A glutamate set between two glycines in a loop is the most distinctive residue of this site on the target, an ASCH domain-containing protein from Actinomycetes. Much of the rest of the site is a helix that presents leucines, threonines and alanines.

Target sequence: MWPRIGALRTLALGTPGELRATLNTLVLAGVKTATAGRLAEYAEEGEELEQVGERLVLVDDNDALAGVVEITGVEVVRFGDVPWEFARAEGEGDRSIEEWRAGHSAYWARLGTPVDDDTPIVCLRLRLVSGGEGGVASGDLGT

Starting design, a 69-residue minibinder: RIMSEAEILAKLRKRFVKARKNPDSEGALEEFQELLEKFEKLPDSEERRIIIRVLRRAIEEREKEEEDV

Folding the sequences together gives this model.
């Protein structure tokens, strides 16, 4: 089961370390507005699909709040059918759907969970609601 | 003083977020170019290639806009 912060599920992008930091950075910058996952992971974790309007806590490697996102779209499609518009919304710099598929296929192969064209993929659309600690609340007076 | 690689990356990511929030500002193209140079000087990794690709796309888009003026 994925952790919760308060009433909200957490969203842990990619693998821990530099990839997660990079993907979080793209979300915080407003560049990344979509993310893809294997449908099988939801069953493995005992989790239901996200719902449109649901808010999730984007987390860093310490399970600390990096930001809050709102789900704006949820679809399950075959990997081979993921449309270019979705891949562009992932904001990861791919220039074509072929580049996106190659990168994601390699990613899941490295994890030991390879995918093929028939593998169900959860395509989430999302928007940033608030960046993590954008303001300073510790009482720092400019000195 | 020598900053660790992690400290360098954290600062670059913050600059990236700030620059992307104001992508049409007068200095944004120069900031994207400077960020790209700095990321390219770091040890190569699959993760850093993601930000590098995104920066290159942003630079290409801004250069096309300036070329059309």
């Amino acid at each position: 089961m994925w952790p919760r912060i308060g009433a909200l599920r957490t969203l842990a992008l990619g693998t821990p370390g530099e990839l997660r930091a990079t993907l979080n950075t793209l979300v915080l910058a407003g560049v990344k507005t979509a993310t893809a996952g294997r449908l099988a992971e939801y069953a493995e974790e005992g989790e239901e699909l996200e719902q449109v309007g649901e808010r999730l806590v984007l987390v860093d490697d310490n399970d600390a709040l990096a930001g809050v996102v709102e789900i704006t779209g949820v679809e399950v499609v075959r990997f081979g059918d993921v449309p270019w518009e979705f891949a562009r919304a992932e904001g990861e710099g791919d220039r074509s759907i072929e580049e996106w598929r190659a990168g994601h296929s390699a990613y899941w192969a490295r994890l030991g969970t390879p995918v093929d064209d028939d593998t169900p993929i959860v395509c989430l659309r999302l928007r940033l609601v608030s960046g993590g600690e954008g303001g300073v609340a510790s009482g720092d007076l400019g000195t | 003083r020598i900053m660790s690689e992690a400290e360098i990356l954290a600062k670059l990511r913050k600059r990236f977020v700030k620059a992307r929030k104001n992508p049409d500002s007068e200095g944004a193209l120069e900031e994207f170019q400077e960020l790209l140079e700095k990321f390219e000087k770091l040890p190569d990794s699959e993760e850093r290639r993601i930000i590098i690709r995104v920066l290159r796309r942003a630079i290409e888009e801004r250069e096309k806009e300036e070329e059309d003026v």

All structures and binding effects here are computed with a model rather than measured. At the start, the binder's first helix lies against the target from Ala21 to Val31, while its third helix runs from target Glu18 across to that loop glutamate, Glu92, and on to Arg95. Each variant is made from the best design so far, called the parent sequence, and compared with it.

## Phe16Met and Arg57Phe

Binder Phe16, in the first helix, rests against target Thr25, Leu26 and Ala29, and binder Arg57, in the third, hydrogen-bonds to the backbone of target Asp94. The variant with methionine and phenylalanine in their places is predicted to be a far worse binder than the parent sequence. It cannot be placed reliably on the target, and the effects of the two replacements cannot be separated.

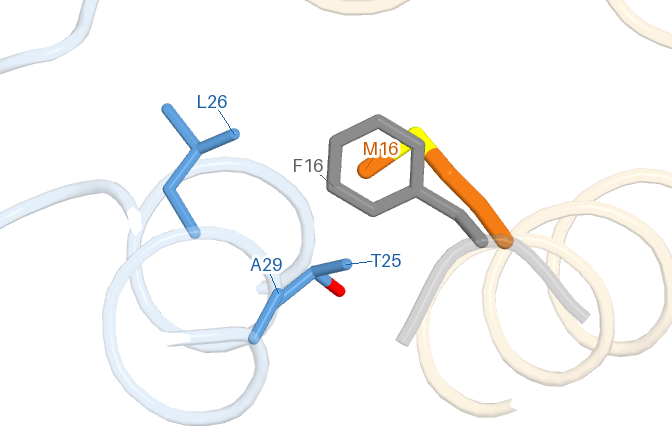
Phe16Met near target Thr25, Leu26 and Ala29, with the old side chain gray, the new one orange and target residues blue. In every panel, a dashed line is a polar contact in that particular model; the discussion ignores those that don't recur across predictions.

## Arg13Leu

Leucine replaces Arg13 of the binder's first helix, which lies against target Ala21 and Thr25. Arg13Leu appears to impair predicted binding. Leucine touches the same two residues, so the contacts do not explain the loss, though the arginine's charge may suit the nearby target Glu18.

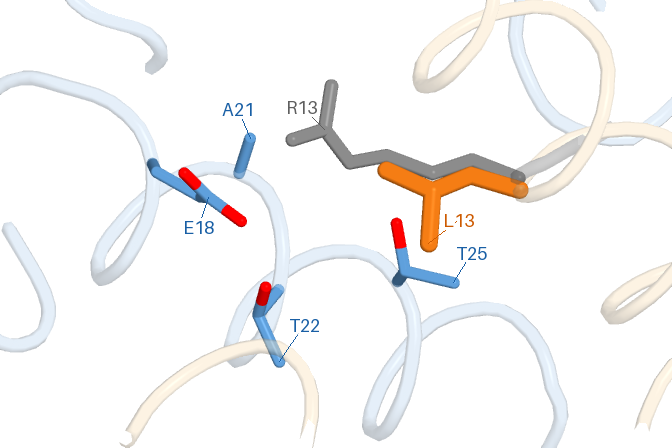
Arg13Leu with target Glu18, Ala21, Thr22 and Thr25.

## Arg53Tyr

Arg53, in the binder's third helix, meets the target loop through a hydrogen bond to the Glu92 backbone, packing against Gly93 and a salt bridge with Asp94. Tyrosine here is expected to leave the binder far less able to bind the target. It makes no lasting contact, and the binder shifts, changing how both helices meet the target. The acidic loop probably needs the reach and positive charge of arginine.

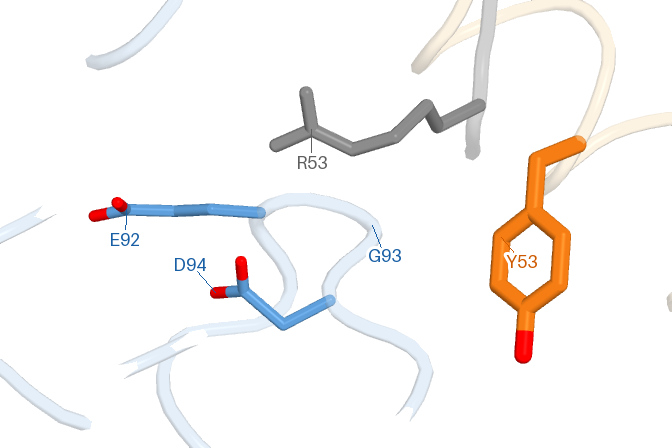
Arg53Tyr beside target Glu92, Gly93 and Asp94.

## Arg57Tyr

Tyrosine replaces binder Arg57, which donates a hydrogen bond to the backbone of target Asp94. In terms of predicted binding, Arg57Tyr is an improvement over the parent sequence, and it is carried forward. The tyrosine holds no consistent target contact in this structure, so the gain is unexplained. It does show that the position can lose its arginine and accept a ring.

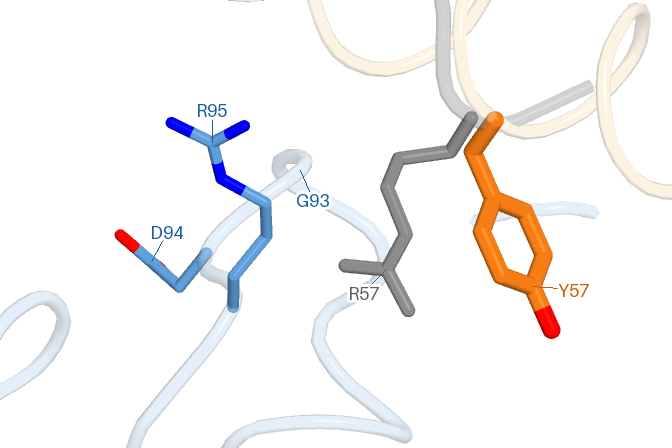
Arg57Tyr with target Gly93, Asp94 and Arg95.

## Ile51Thr

Ile51, in the binder's third helix, sits against target Thr22. The threonine variant is modelled as a far worse binder than the parent sequence. The new side chain only grazes Thr22, although binder Arg13 gains a salt bridge with target Glu18. Threonine is smaller and more polar, and it likely gives up hydrophobic packing against the target or within the binder.

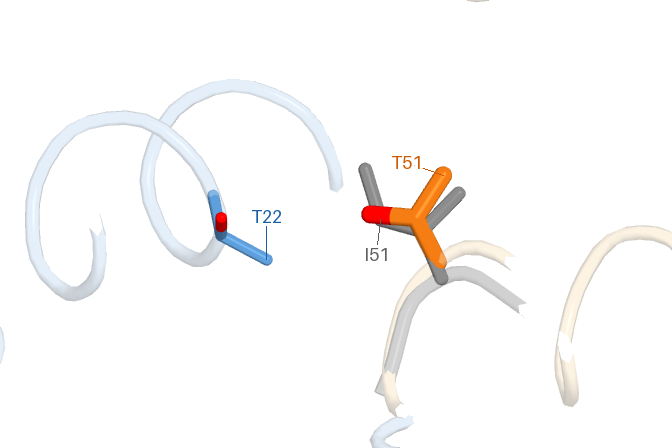
Ile51Thr next to target Thr22.

## Glu66Ile

Isoleucine replaces Glu66, which lies near the end of the binder's third helix without any regular target contact. Glu66Ile appears to improve computed binding and joins the parent sequence. The isoleucine also stays clear of the target. Elsewhere, binder Leu9 meets target Glu18, binder Arg13 forms a salt bridge with it, and binder Phe16 trades target Thr25 for Val31. Binder Arg48 stops packing against Glu18, and the like charge of binder Glu47 is no longer close to it. Any benefit seems indirect, perhaps through a better arrangement of charges there.

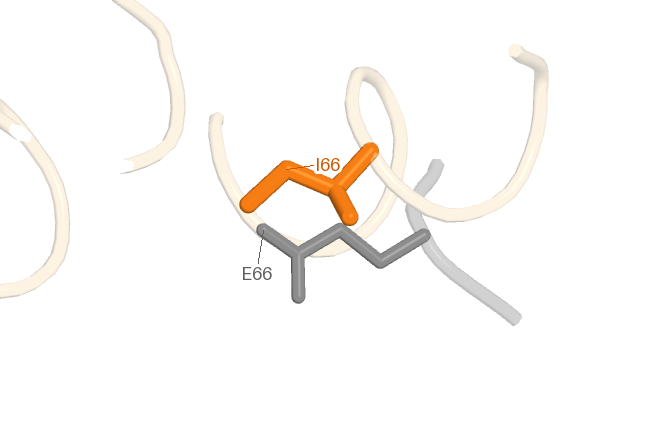
Glu66Ile, with no target residue near enough to draw.

## Lys14Met

Lys14, in the binder's first helix, has no settled partner on the target. The Lys14Met variant is expected to leave the binder about as able to bind as before, and it is not kept. Methionine finds no lasting partner either, which suggests a peripheral position.

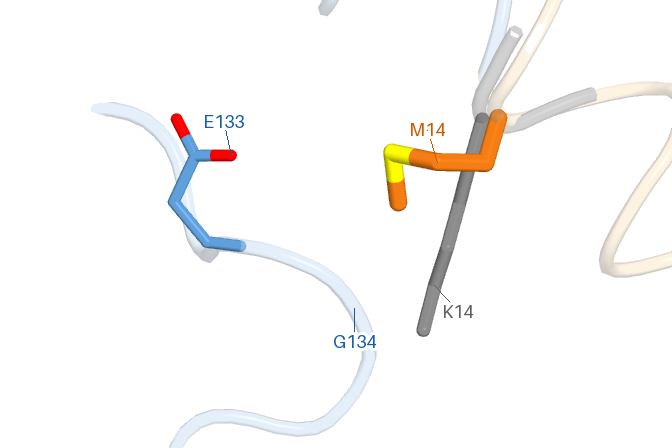
Lys14Met with target Glu133 and Gly134.

## Val17Tyr and Glu47Pro

Binder Val17, in the first helix, touches target Ala29, and binder Glu47, early in the third, lies against target Glu18, Leu19 and Thr22. For predicted binding, the pair of replacements is a step forward, and both enter the parent sequence.

Tyr17 covers target Leu28 as well as Ala29, and Pro47 rests on target Glu18 and Leu19. Binder Phe16 loses its contact with Ala29, and binder Lys21 loses a hydrogen bond to the Leu28 backbone. The larger ring may bury more nonpolar surface, while proline removes a negative charge near Glu18 and often fits the first turn of a helix. Neither is tested alone, so neither can take the credit.

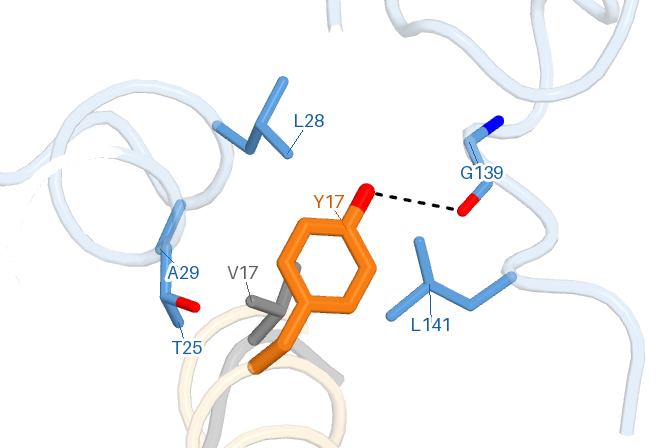
Val17Tyr among target Thr25, Leu28, Ala29, Gly139 and Leu141.

## Leu9Arg

Leu9, in the binder's first helix, leans on target Glu18. The arginine variant is predicted to be about as good a binder as the parent sequence, which stays unchanged. Arginine packs against Glu18 without forming a salt bridge, so its charge seems to add little.

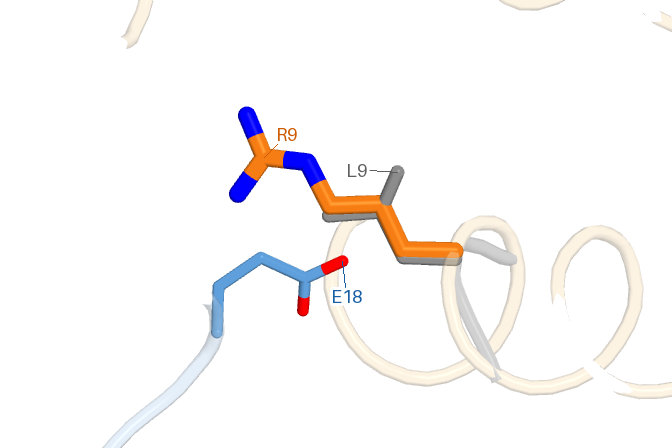
Leu9Arg beside target Glu18.

## Ile50Val

Valine shortens Ile50, which extends from the binder's third helix to target Glu92. Ile50Val appears to have little effect on modelled binding and is not adopted. Valine keeps the Glu92 contact, probably because it retains the branched, nonpolar shape with just one carbon fewer.

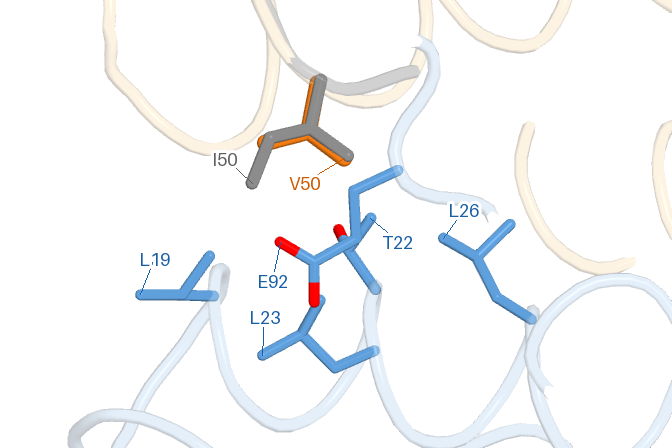
Ile50Val with target Leu19, Thr22, Leu23, Leu26 and Glu92.

## Ile50Ala

Alanine cuts the same binder isoleucine, packed against target Glu92, down to a methyl group. This variant is predicted to be far less able to bind the target. No dependable bound arrangement emerges. Since valine is tolerated, alanine is probably too small to fill the space between the target's helix and loop.

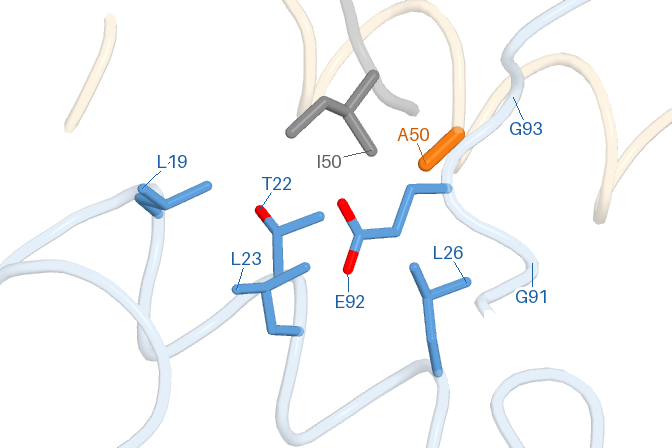
Ile50Ala with target Leu19, Thr22, Leu23, Leu26 and Gly91 to Gly93.

## Leu9Ile and Glu46Lys

Binder Leu9 touches target Glu18, while binder Glu46, in the third helix, lies on target Leu19 and forms a salt bridge with target Arg110. In terms of computed binding, these replacements are a large step backward from the parent sequence. The binder's placement becomes uncertain. Lysine would put a positive charge beside Arg110, making repulsion a plausible cause, but Leu9Ile may also contribute.

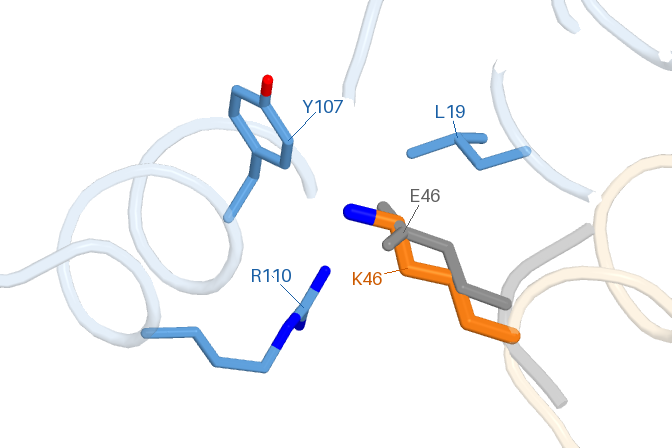
Glu46Lys laid onto the parent's pose, with target Leu19, Tyr107 and Arg110.

## Lys14Met and Glu46Tyr

In the current parent sequence, binder Lys14 touches target Leu141, and binder Glu46 meets target Leu19 and Arg110. The double variant is modelled as roughly an equal binder, and neither replacement is kept. Met14 lies against target Glu133, Val136 and Ala137, Tyr46 rests on target Leu19 and Tyr107, and binder Arg13 gains a salt bridge with target Asp140. These contacts may offset the lost salt bridge to Arg110.

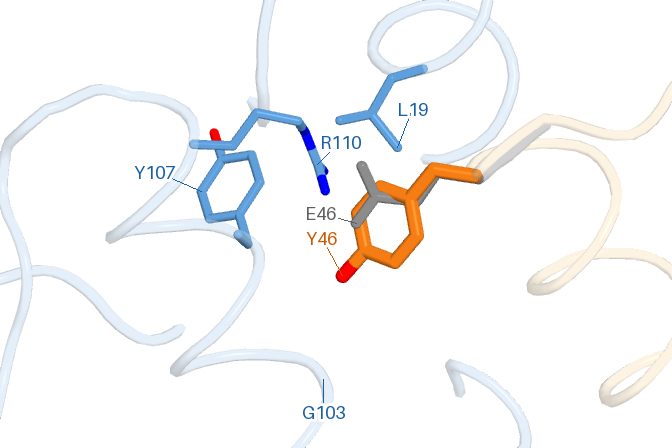
Glu46Tyr with target Leu19, Gly103, Tyr107 and Arg110.

## Leu9Ser

Small, polar serine replaces binder Leu9 at its contact with target Glu18. Leu9Ser appears to leave predicted binding much the same, and leucine stays. Serine hardly reaches Glu18, while binder Arg13 picks up target Thr22. With both arginine and serine tolerated, the leucine's contact probably matters little.

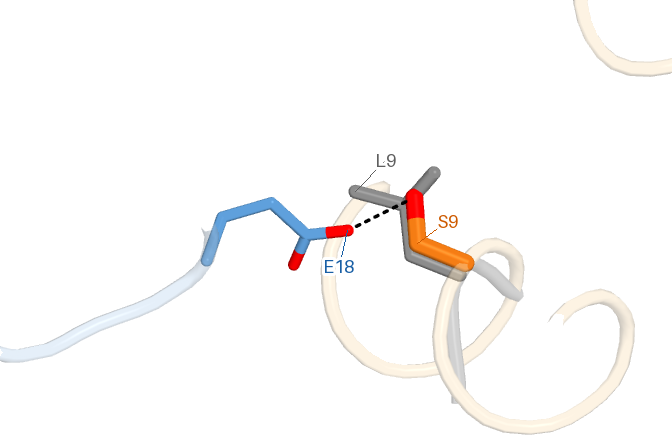
Leu9Ser near target Glu18.

## Glu46Trp

Tryptophan replaces binder Glu46, the neighbor of target Leu19 and salt-bridge partner of target Arg110. The variant is expected to bind about as well as the parent sequence and is not carried forward. The ring spreads over target Leu19, Gly103, Ala106, Tyr107 and Arg110. As with tyrosine, aromatic packing may stand in for the salt bridge, but the wider contact brings no net gain.

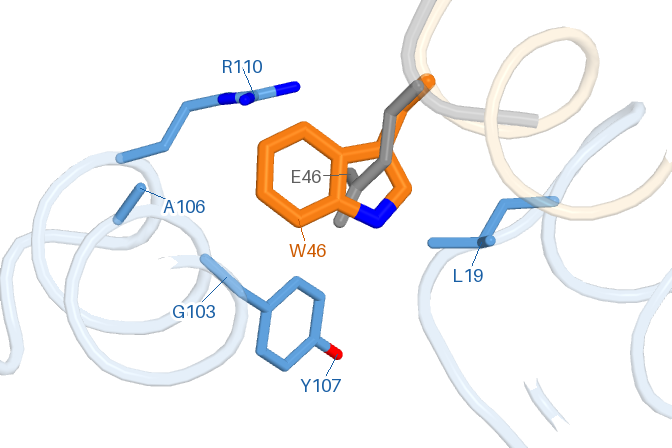
Glu46Trp among target Leu19, Gly103, Ala106, Tyr107 and Arg110.

## Ile50Thr and Val54Phe

Ile50 and Val54 sit a turn apart on the binder's third helix. Both touch target Glu92, and Val54 also meets target Leu26. For modelled binding, replacing them with threonine and phenylalanine is a major setback. The variant has no trustworthy position on the target. Threonine may be too polar, or phenylalanine too bulky, and the pair does not reveal which matters.

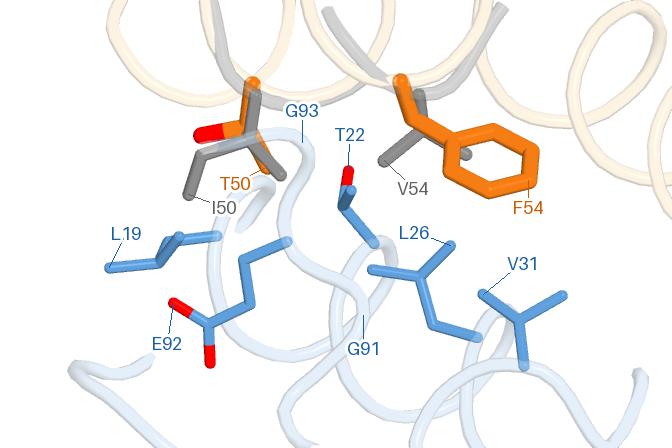
Ile50Thr and Val54Phe with target Leu19, Thr22, Leu26, Val31 and Gly91 to Gly93.

## Lys14Ser

Serine replaces binder Lys14, which reaches target Leu141. The variant is computed to be about as good a binder as the parent sequence, so lysine remains. Serine has no persistent target contact, suggesting that the one with Leu141 is dispensable.

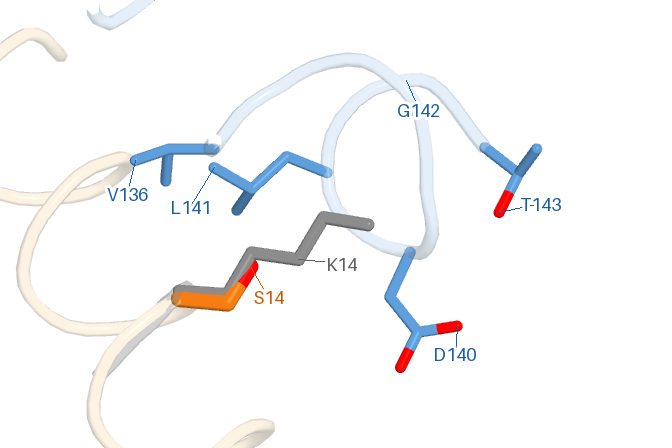
Lys14Ser with target Val136 and Asp140 to Thr143.

## Arg56Gln

Glutamine replaces Arg56 of the binder's third helix, which only brushes target Arg95. Arg56Gln appears to have no real effect on predicted binding and is not retained. Glutamine's contact is just as faint, so there was probably little repulsion between the arginines to relieve.

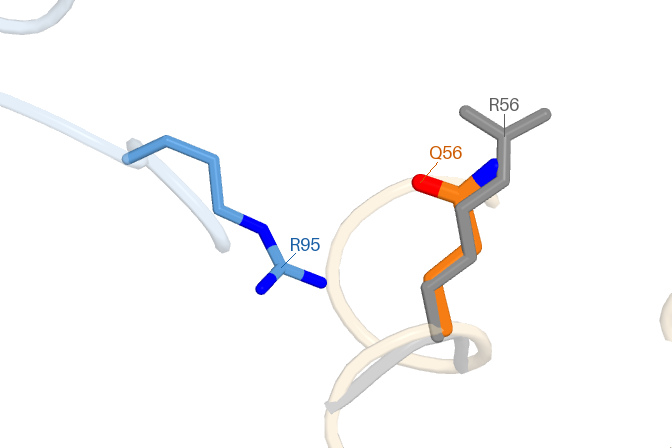
Arg56Gln near target Arg95.

## Ile50Asn

Asparagine replaces binder Ile50 where it meets target Glu92. This is expected to leave the binder far less able to bind, and the parent sequence stands. No reliable complex is found. Asparagine is close to valine in size, so polarity or shape is the likely problem: its amide would sit near target leucines, whose side chains offer no hydrogen bonds.

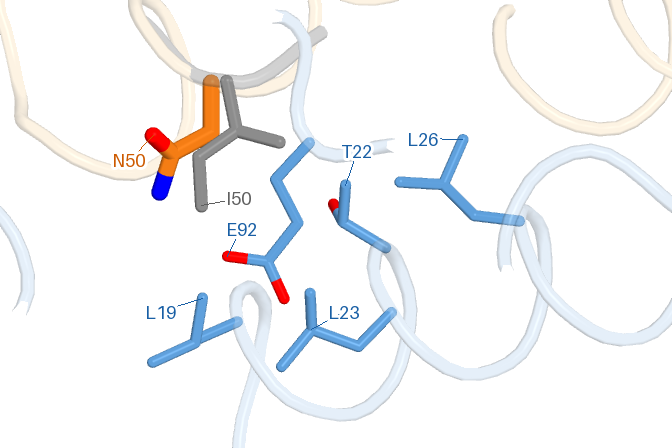
Ile50Asn laid onto the parent's pose, with target Leu19, Thr22, Leu23, Leu26 and Glu92.

## The final design

The best design carries Val17Tyr, Glu47Pro, Arg57Tyr and Glu66Ile. It is predicted to bind far better than the start, and its interface is modelled with confidence. In this complex, binder Tyr57 lies against target Gly93 and Arg95 and hydrogen-bonds to the Asp94 backbone.

Final sequence: RIMSEAEILAKLRKRFYKARKNPDSEGALEEFQELLEKFEKLPDSEPRRIIIRVLRYAIEEREKEIEDV

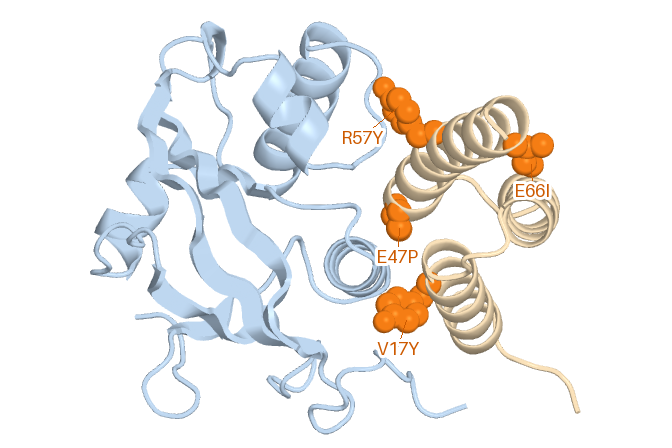
The whole final complex, with the target pale blue, the binder pale orange and side chains that differ from the start as orange spheres.

## What the predictions favor

The binder's third helix appears to carry much of the interface. The predictions favor isoleucine or valine at position 50, against target Glu92, and arginine at 53 to engage the loop backbone and target Asp94. They prefer isoleucine to threonine at 51, although it is not among the final contacts, and tyrosine to arginine at 57. Binder Val54 and the salt bridge from binder Glu60 to target Arg95 persist, but neither is tested alone.

Along the target helix, the predictions favor binder Arg13, which ends up paired with target Glu18, and the combination of binder Tyr17 and Pro47. Binder Ile66 helps without a direct contact. Positions 9, 14 and 56 tolerate the single replacements tried, and 46 accepts glutamate or an aromatic ring.

The replacements to avoid are alanine or asparagine at 50, threonine at 51, tyrosine at 53 and leucine at 13. The predictions also disfavor Phe16Met with Arg57Phe, Ile50Thr with Val54Phe, and Leu9Ile with Glu46Lys, which would set a positive charge beside target Arg110.